Editing an antibody Fv against a Pedobacter DUF2147 protein

The target is a DUF2147 domain-containing protein from an unclassified Pedobacter, or possibly one domain of it: MKAFVICFIILTTSTYSAFSQKEDAILGKWISSRETEKIEIYKKDNKFFGKLIWLKDSVDNDQKPLKDIHNPDGSLKGRSLIGIDILKNLSYGRRNIWRGGTSYDTKSGRSYNCQVALPDSSSLNVRKFFGLAIMGRTENWKRLSD

The starting Fv, numbered sequentially along each chain, is: VH: QVQLQESGPGLVKPSETLSLTCTVSGGSISSGNSLWGWIRQPPGKGLEWIGSIYRSGTTFYNPSLKSRVTISVDTSKNQFSLKMNSMTAADTAVYYCARQEVFTVGGPDSEDTLGFDYWGQGTLVTVSS VL: QSALTQPPSVSGAPGQRVAISCTGSSANSLELYPVHWYQQLPRTAPKLLIYGDSNRPSGVPDRFSGSQSGTSASLVITGLQPEDEADYFCQSYDPFTNTSVFGTGTKVTVL

Computed backbone of the complex, before any changes:
Amino acid sequence: MKAFVICFIILTTSTYSAFSQKEDAILGKWISSRETEKIEIYKKDNKFFGKLIWLKDSVDNDQKPLKDIHNPDGSLKGRSLIGIDILKNLSYGRRNIWRGGTSYDTKSGRSYNCQVALPDSSSLNVRKFFGLAIMGRTENWKRLSD
Amino acid sequence: QVQLQESGPGLVKPSETLSLTCTVSGGSISSGNSLWGWIRQPPGKGLEWIGSIYRSGTTFYNPSLKSRVTISVDTSKNQFSLKMNSMTAADTAVYYCARQEVFTVGGPDSEDTLGFDYWGQGTLVTVSS
Amino acid sequence: QSALTQPPSVSGAPGQRVAISCTGSSANSLELYPVHWYQQLPRTAPKLLIYGDSNRPSGVPDRFSGSQSGTSASLVITGLQPEDEADYFCQSYDPFTNTSVFGTGTKVTVL
Repeated sequence: MKAFVICFIILTTSTYSAFSQKEDAILGKWISSRETEKIEIYKKDNKFFGKLIWLKDSVDNDQKPLKDIHNPDGSLKGRSLIGIDILKNLSYGRRNIWRGGTSYDTKSGRSYNCQVALPDSSSLNVRKFFGLAIMGRTENWKRLSD
Repeated sequence: QVQLQESGPGLVKPSETLSLTCTVSGGSISSGNSLWGWIRQPPGKGLEWIGSIYRSGTTFYNPSLKSRVTISVDTSKNQFSLKMNSMTAADTAVYYCARQEVFTVGGPDSEDTLGFDYWGQGTLVTVSS
Repeated sequence: QSALTQPPSVSGAPGQRVAISCTGSSANSLELYPVHWYQQLPRTAPKLLIYGDSNRPSGVPDRFSGSQSGTSASLVITGLQPEDEADYFCQSYDPFTNTSVFGTGTKVTVL
């Protein structure tokens, strides 16, 4: 009698844990379609971020690491590009779209509103826009196998 | 109420360019966030979106038609236009202009979508020698 | 070209219920974006009937309803009337490609 109650409680807690994993599908490492950048998408405080982990051209003409020289915040211009978050504050929502985030373009120093979708398990569509998403531009990224 | 009216020739010879104009009344192309679209319907068949234009002149086209379509806007006349090159018999259809309105769906995690809330009467364009 | 498939026809007697499906295609069989529905009466322009899956514009009777579940959307007509005999089209907008796609269309016949 008592053993069946324990097994039932364990089984019910297991099923609840599995239900919450859909939002985590964008986690991992991705490469841009032009193969010039790699990011790692990670989760923090129930939001999703994309850290720049690799650049094809990681150094300037003097063989020094590229810096965030176009950042509008002068106190940030001296930081290395590798390691910064270029995607920030994405929230999982309806239709398997992550919304409400921003994307930082290191070449222009501009930040865009951002939405992200997975058309399949290995492809990531990153939509960058001002104002309405319908006026934006989509970039496709490919998942990297570790 | 927003009203749209198509104008242009009803007959086009093969290989020639279709040119249609849509005149908007009861609303302004230069204000708001609506787009302005062209849709066609071959006789007895379904609807095909051709393309849409925003007040800035930014255009979006059906990929299957993009190579031969140009949509333009003249905000001072409250008009937008369609040009379609290299017309063939397969392009015979009723051509509609329509307002493509932005709808926001849902609550705090809302999303924007586009739908066509006002349509012109349509104009039949026949491609024949 | 449409990536949204609808049955070619449905029929019902006056007062009955009919349903029209709108289903995404293979490569685009992911969860549908919001679906809009249009009614096209004979020899007239289409009219927006439902927007954003389930919202009725002012003036559309409440016997028309819409819903979406996964890769499929549905338009339901209850209390079917002779004037509901028309063609019905679904439409979606892909915000990642800026493309609008109409469904293949459904003729509703009132018997």

All structures and binding effects here are computed predictions, and none is an experimental finding.

In the starting design, the first parent, VH L114 in CDR-H3 packs against target I134, and VL P34 in CDR-L1 against target R95. Is VH L114I + VL P34I predicted to be good or bad for binding? Bad, and the parent stays. The model cannot place this candidate reliably, so its contacts are unknown. Isoleucine branches closer to the backbone than leucine and lacks proline's constraining ring, so either edit could disturb a loop.

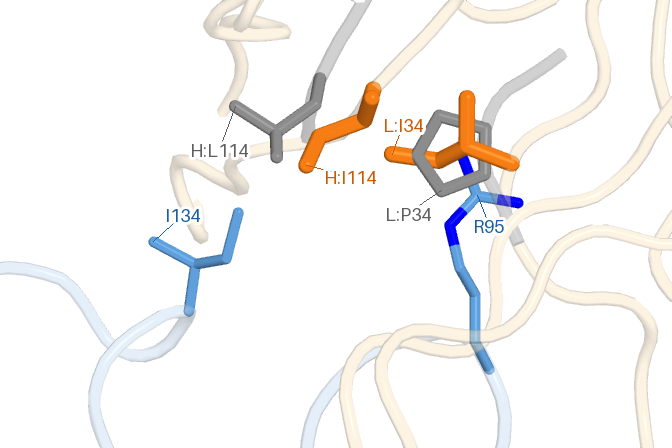
VH L114I + VL P34I beside target R95 and I134, with old side chains in gray, new ones in orange and target residues in blue. In every panel, a dashed line is a polar contact in that particular model; the text follows the consensus of the predictions, so the two can differ.

VH F60 only grazes target I134, while VL P95 in CDR-L3 makes a backbone hydrogen bond to target R127. If we introduce VH F60H + VL P95Y, should we expect improvement? No, expect no meaningful change, so neither edit is kept. The pose shifts, and VH H60 still just brushes target I134. VL Y95 retains the backbone bond, hydrogen-bonds to target Q115, and packs against Q115, R127, A133 and I134. There seems to be room for a larger side chain here, though the added contacts bring the pair no net benefit.

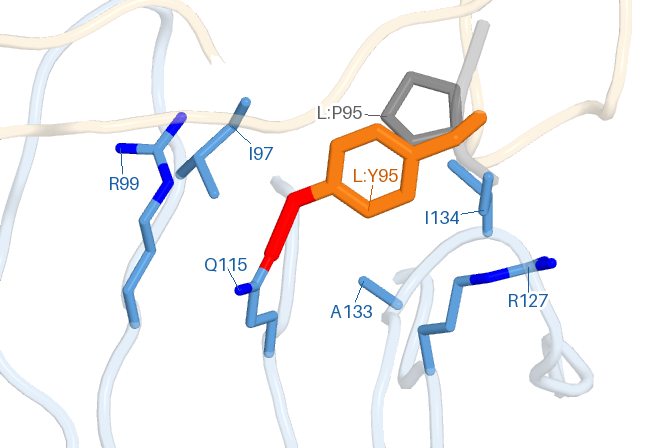
VL P95Y with target I97, R99, Q115, R127, A133 and I134.

VH G106 in CDR-H3 lies at the edge of target R94, and VL P34 rests on target R95. What is the predicted impact of VH G106S + VL P34G on binding strength? It decreases, and no dependable pose emerges. Both candidates that replace VL P34 fall behind, which suggests that its ring helps shape CDR-L1, although each carries a second edit.

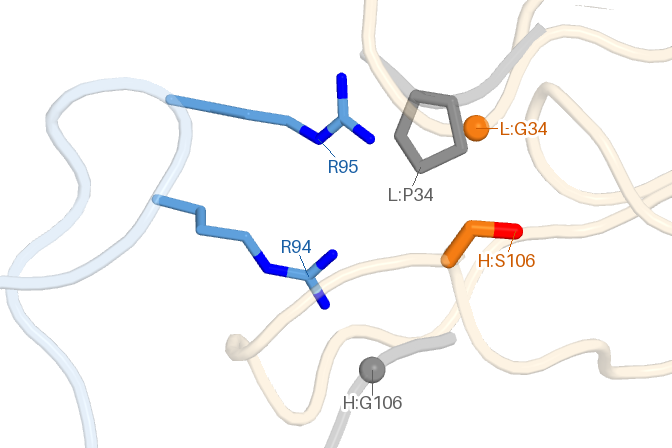
VL P34G + VH G106S laid onto the parent's pose, with target R94 and R95.

VL L30 packs against target P119 and VL E31 against target R95, while VL N98 hydrogen-bonds to target R127 and the backbone of I134. Would VL L30M + VL E31I + VL N98D leave the target bound more firmly in the model? No, probably less firmly, and the arrangement is uncertain. Aspartate might seem a good partner for arginine, but it gives up asparagine's hydrogen-bond donor. VL E31I also removes a negative charge beside target R95. Either could contribute.

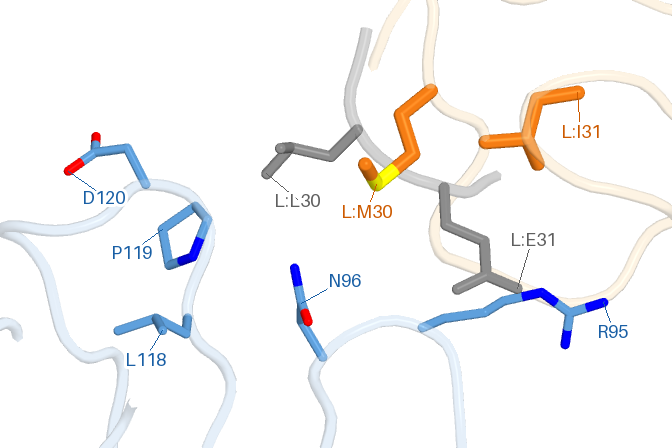
VL E31I + VL L30M with target R95, N96, L118, P119 and D120.

VH D109 skims target G93, R94 and R99, VL L32 skims target R95, and VL P95 has its backbone bond to target R127. Is a gain, a loss or no change predicted from VH D109G + VL L32G + VL P95A? A loss, with no trustworthy structure to inspect. Adding two glycines and removing a proline may leave the loops too flexible, and an acid near the target's arginines disappears too.

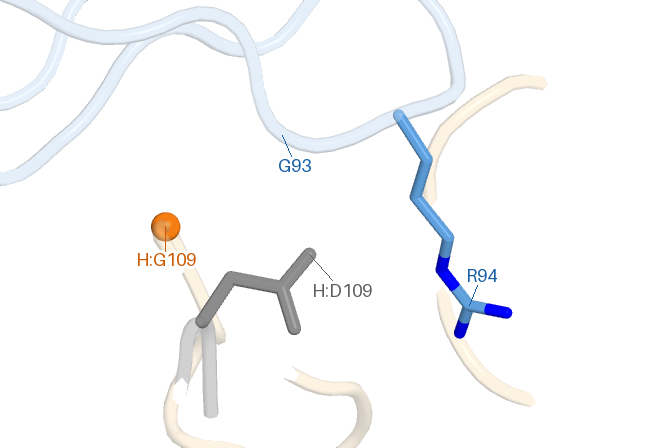
VH D109G with target G93 and R94.

VH T58 in CDR-H2 has no consistent target contact, and VL Y33 packs against target I97. How should VH T58L + VL Y33F rank against the parent in predicted binding? Probably below it. Both edits trade a hydroxyl-bearing side chain for a nonpolar one, but with the pose unresolved, the contacts offer no explanation.

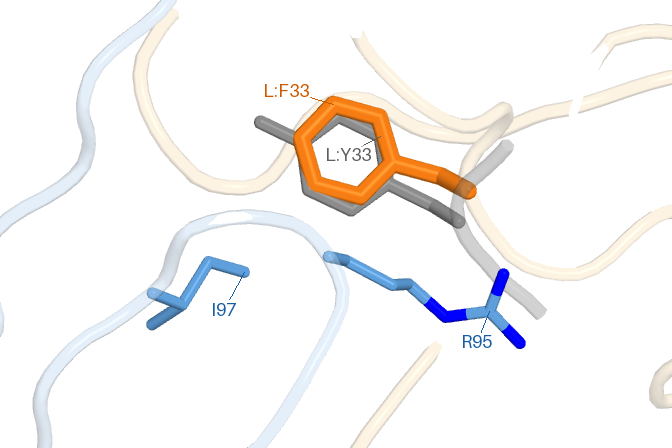
VL Y33F with target R95 and I97.

VH D109 sits lightly against target G93, R94 and R99, and VH L114 covers target I134. Is VH D109E + VH L114V expected to help or harm binding? It harms it, and the model settles on no clear placement. Charge and hydrophobic character are preserved, so shape is the likelier cause. Valine, like the earlier isoleucine, branches near the backbone and may suit VH 114 poorly, though neither is tested alone.

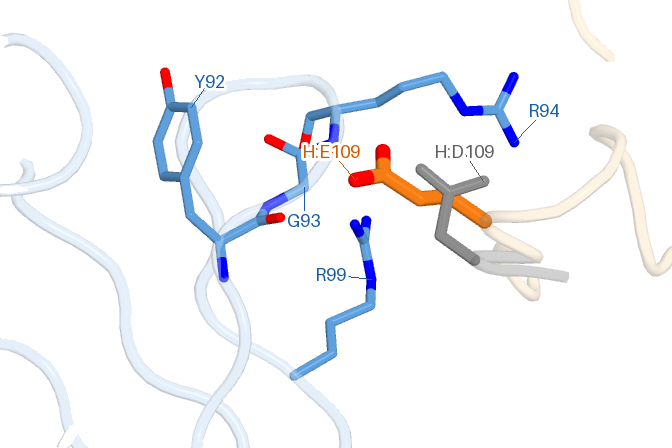
VH D109E laid onto the parent's pose, with target Y92, G93, R94 and R99.

VH Y54 lies against target M135, and VL Y33 against target I97. Should we expect VH Y54F + VL Y33W to improve the binder? No, expect a decline. The complex is too uncertain to read. Both positions stay aromatic, but the lost hydroxyl at VH 54 or the extra bulk at VL 33 could be costly.

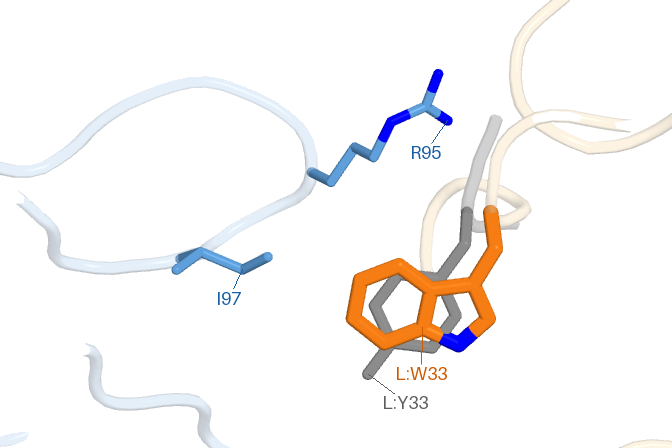
VL Y33W with target R95 and I97.

VH T58 makes no lasting contact, VH S110 grazes target R99, and VL L32 grazes target R95. What does VH T58F + VH S110Y + VL L32Y do to predicted binding strength? It probably decreases it, leaving no reliable pose. Aromatic rings can stack on arginine, but three new rings around the rim may be more than this interface can accommodate.

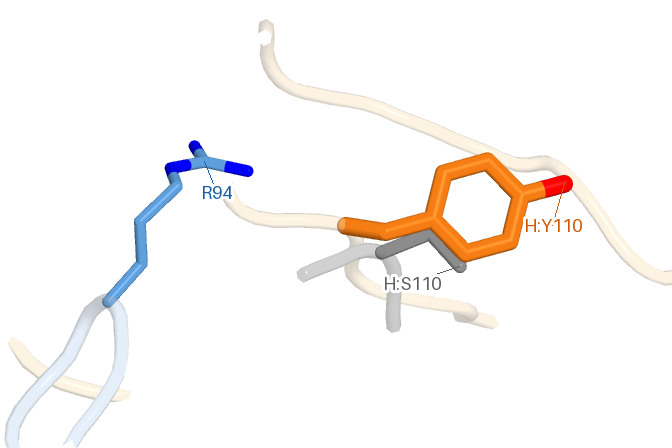
VH S110Y with target R94.

The parent is still the starting design, with VH L114 on target I134 and the backbone of VL P95 bonded to target R127. Is VH L114F + VL P95L predicted to hold the target more firmly? Yes, and this candidate becomes the parent. In a shifted pose, VH F114 still packs on target I134. VL L95 keeps the backbone bond and adds packing against target A133 and I134, while VH D109 settles against target G93. Better coverage of the nonpolar face of this target helix is a plausible reason, though the two edits share the credit.

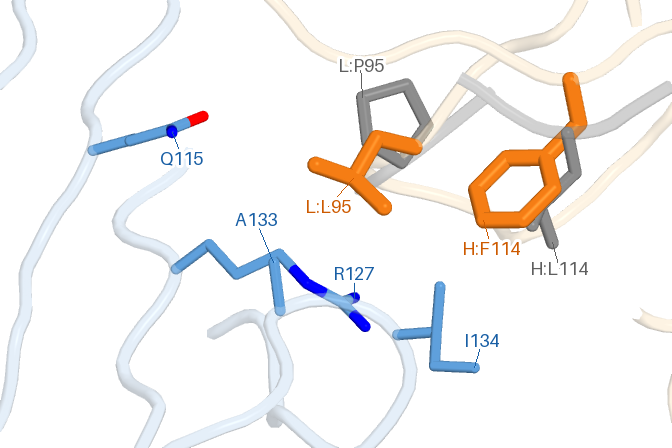
VL P95L + VH L114F with target Q115, R127, A133 and I134.

VL L30 now only brushes target N96, while VL L95 packs against target A133 and I134 and bonds to R127 through its backbone. Does the model give a gain, a loss or no change for VL L30S + VL L95M? A large loss, and it can no longer position the binder with confidence. Flexible methionine may fit the helix less snugly than leucine, or VL L30 may support its own loop in a way that target contacts do not reveal.

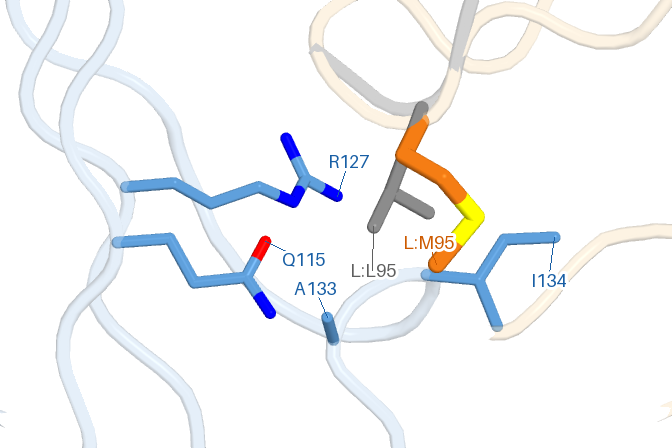
VL L95M with target Q115, R127, A133 and I134.

VH F60 makes glancing contact with target I134, VH V105 has a backbone hydrogen bond to target R94, and VH F114 packs on target I134. Where should VH F60R + VH V105I + VH F114L rank in predicted binding? Far above the parent, which it replaces. VH R60 packs against target I134 and hydrogen-bonds to its backbone, and the restored VH L114 packs on the same residue. VH I105 merely grazes target R94, and VH T58 loses a contact it had acquired with target M135. The arginine's long reach to a backbone carbonyl may explain the gain, despite the like charge of nearby target R127, but no edit is isolated.

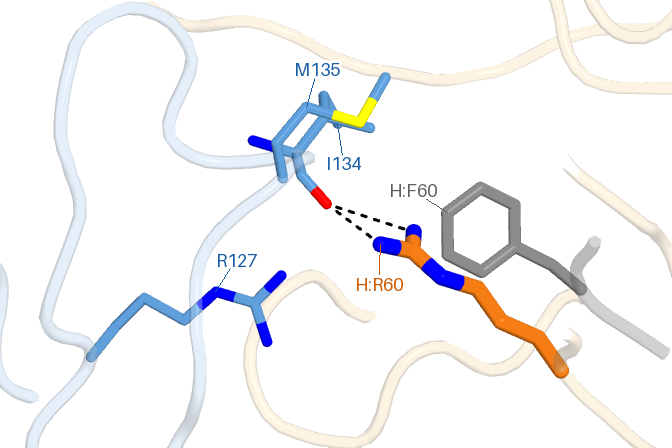
VH F60R with target R127, I134 and M135.

In this parent, VL L32 and VL Y33 both have only marginal contact with target R95. Is VL L32Q + VL Y33S good or bad for predicted binding? Good, and both edits carry forward. VL Q32 hydrogen-bonds to the backbone of target L118, while VL S33 remains at the fringe of target R95. Glutamine offers a polar group that leucine, glycine and tyrosine do not present in the same way, and the small serine may give it room.

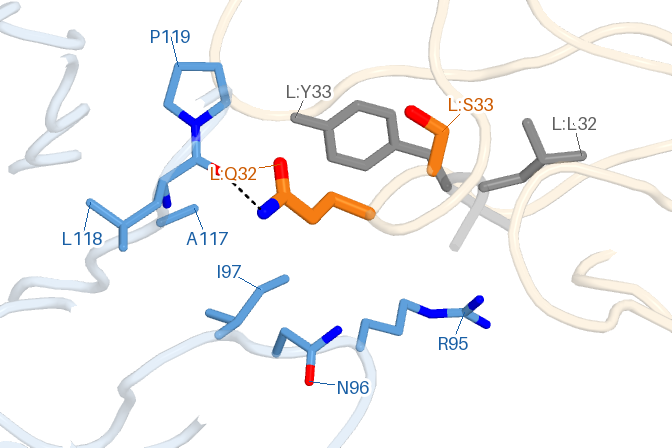
VL L32Q + VL Y33S, with the old binder laid onto the new pose, beside target R95, N96, I97, A117, L118 and P119.

VH L35 brushes target M135, VH G106 brushes target R94, and VL D53 forms a salt bridge with target R95. If we introduce VH L35P + VH G106F + VL D53G, is improvement expected? No, predicted binding stays about the same, and the parent is retained. VH P35 and VL G53 have no stable contacts, but VH F106 makes a backbone hydrogen bond to target R94. VH N33 gains packing on target M135, and VH Y54 and VH R60 bond to the backbones of target I134 and G136, respectively. These additions may offset the lost salt bridge.

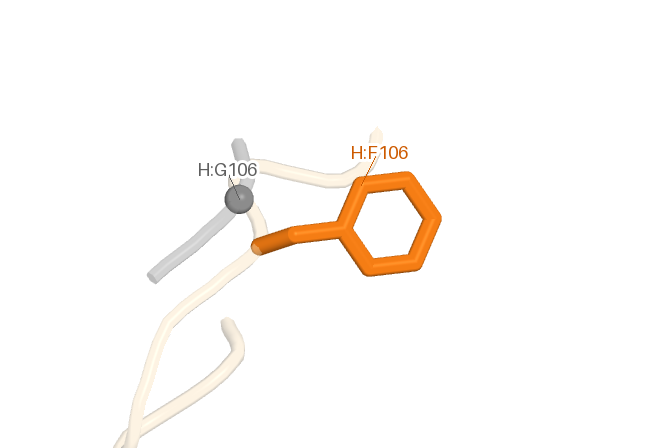
VH G106F, with no target residue close enough to be drawn.

VH D112 lightly touches target L132 and I134, and VL S33 lightly touches target R95. How does VH D112F + VL S33I affect predicted binding strength? It decreases sharply, and the pose becomes unreliable. Phenylalanine looks suited to those nonpolar neighbors, but the aspartate may help shape CDR-H3. Isoleucine may also crowd VL 33, where serine is the only replacement so far to appear in an improved candidate.

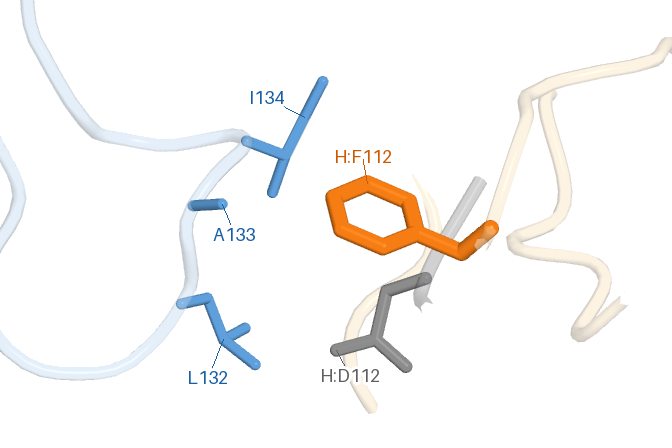
VH D112F with target L132, A133 and I134.

VH Y54 packs on target M135. VL F96 lies across target I97, Q115, V116, A117, N125, R127 and T138, with a backbone hydrogen bond to T138. Would VH Y54F + VL F96L leave the target more firmly bound in the model? No, far less firmly. VH F54 still meets target M135, but VL L96 packs only on target T138, and VL L95 slips off target A133 and I134. New contacts from VH L35 to target M135, VL L95 to target T138 and VL N98 to target G136 do not compensate. Leucine probably cannot cover the strand surface as the ring does, although VH Y54F appears in both this decline and an earlier one and may contribute.

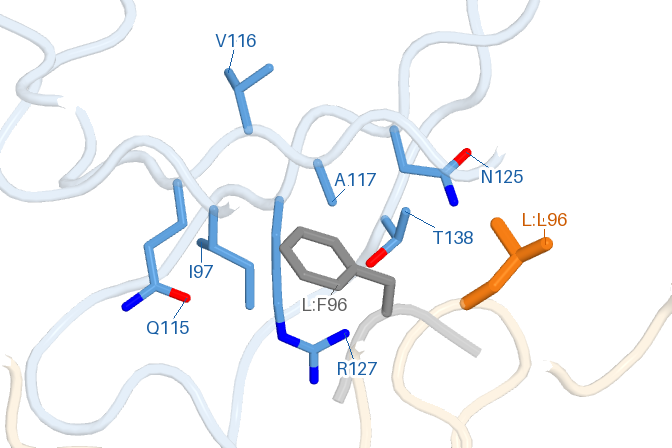
VL F96L with target I97, Q115, V116, A117, N125, R127 and T138.

The best design overall carries VH F60R + VH V105I + VL L32Q + VL Y33S + VL P95L. It has a confidently modelled interface and is predicted to bind far better than the start: VH: QVQLQESGPGLVKPSETLSLTCTVSGGSISSGNSLWGWIRQPPGKGLEWIGSIYRSGTTRYNPSLKSRVTISVDTSKNQFSLKMNSMTAADTAVYYCARQEVFTIGGPDSEDTLGFDYWGQGTLVTVSS VL: QSALTQPPSVSGAPGQRVAISCTGSSANSLEQSPVHWYQQLPRTAPKLLIYGDSNRPSGVPDRFSGSQSGTSASLVITGLQPEDEADYFCQSYDLFTNTSVFGTGTKVTVL

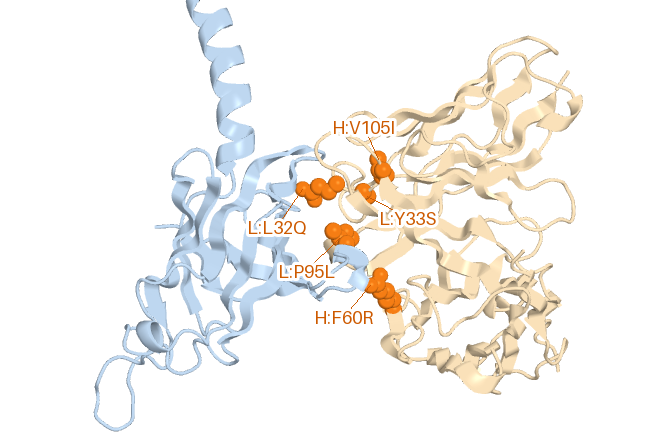
The whole final complex, with the target in pale blue, the binder in pale orange and side chains that differ from the start as orange spheres.

The predictions favor an aromatic ring at VL F96, spread over the target's strands around Q115, R127 and T138. They also favor nonpolar packing around target I134, supplied by VL L95, VL Y93, VH V102 and VH L114, with VH Y54 on target M135 and VH N33 on target L132.

On the polar side, the favored design sets VH E111 against target R94, R95 and R99, with VL D53, VL Q68 and VL P34 gathered around target R95. VL N98 hydrogen-bonds to target R127, while long polar side chains reach the target's backbone: VH R60 at I134 and VL Q32 at L118. A small serine sits beside the latter at VL 33.

The predictions argue against shrinking VL F96, replacing VL P34, putting isoleucine or valine at VH 114, removing the hydroxyl of VH Y54, or loading the rim with bulky nonpolar residues. Since every candidate combines edits, these preferences are firmer for the combinations than for any single position.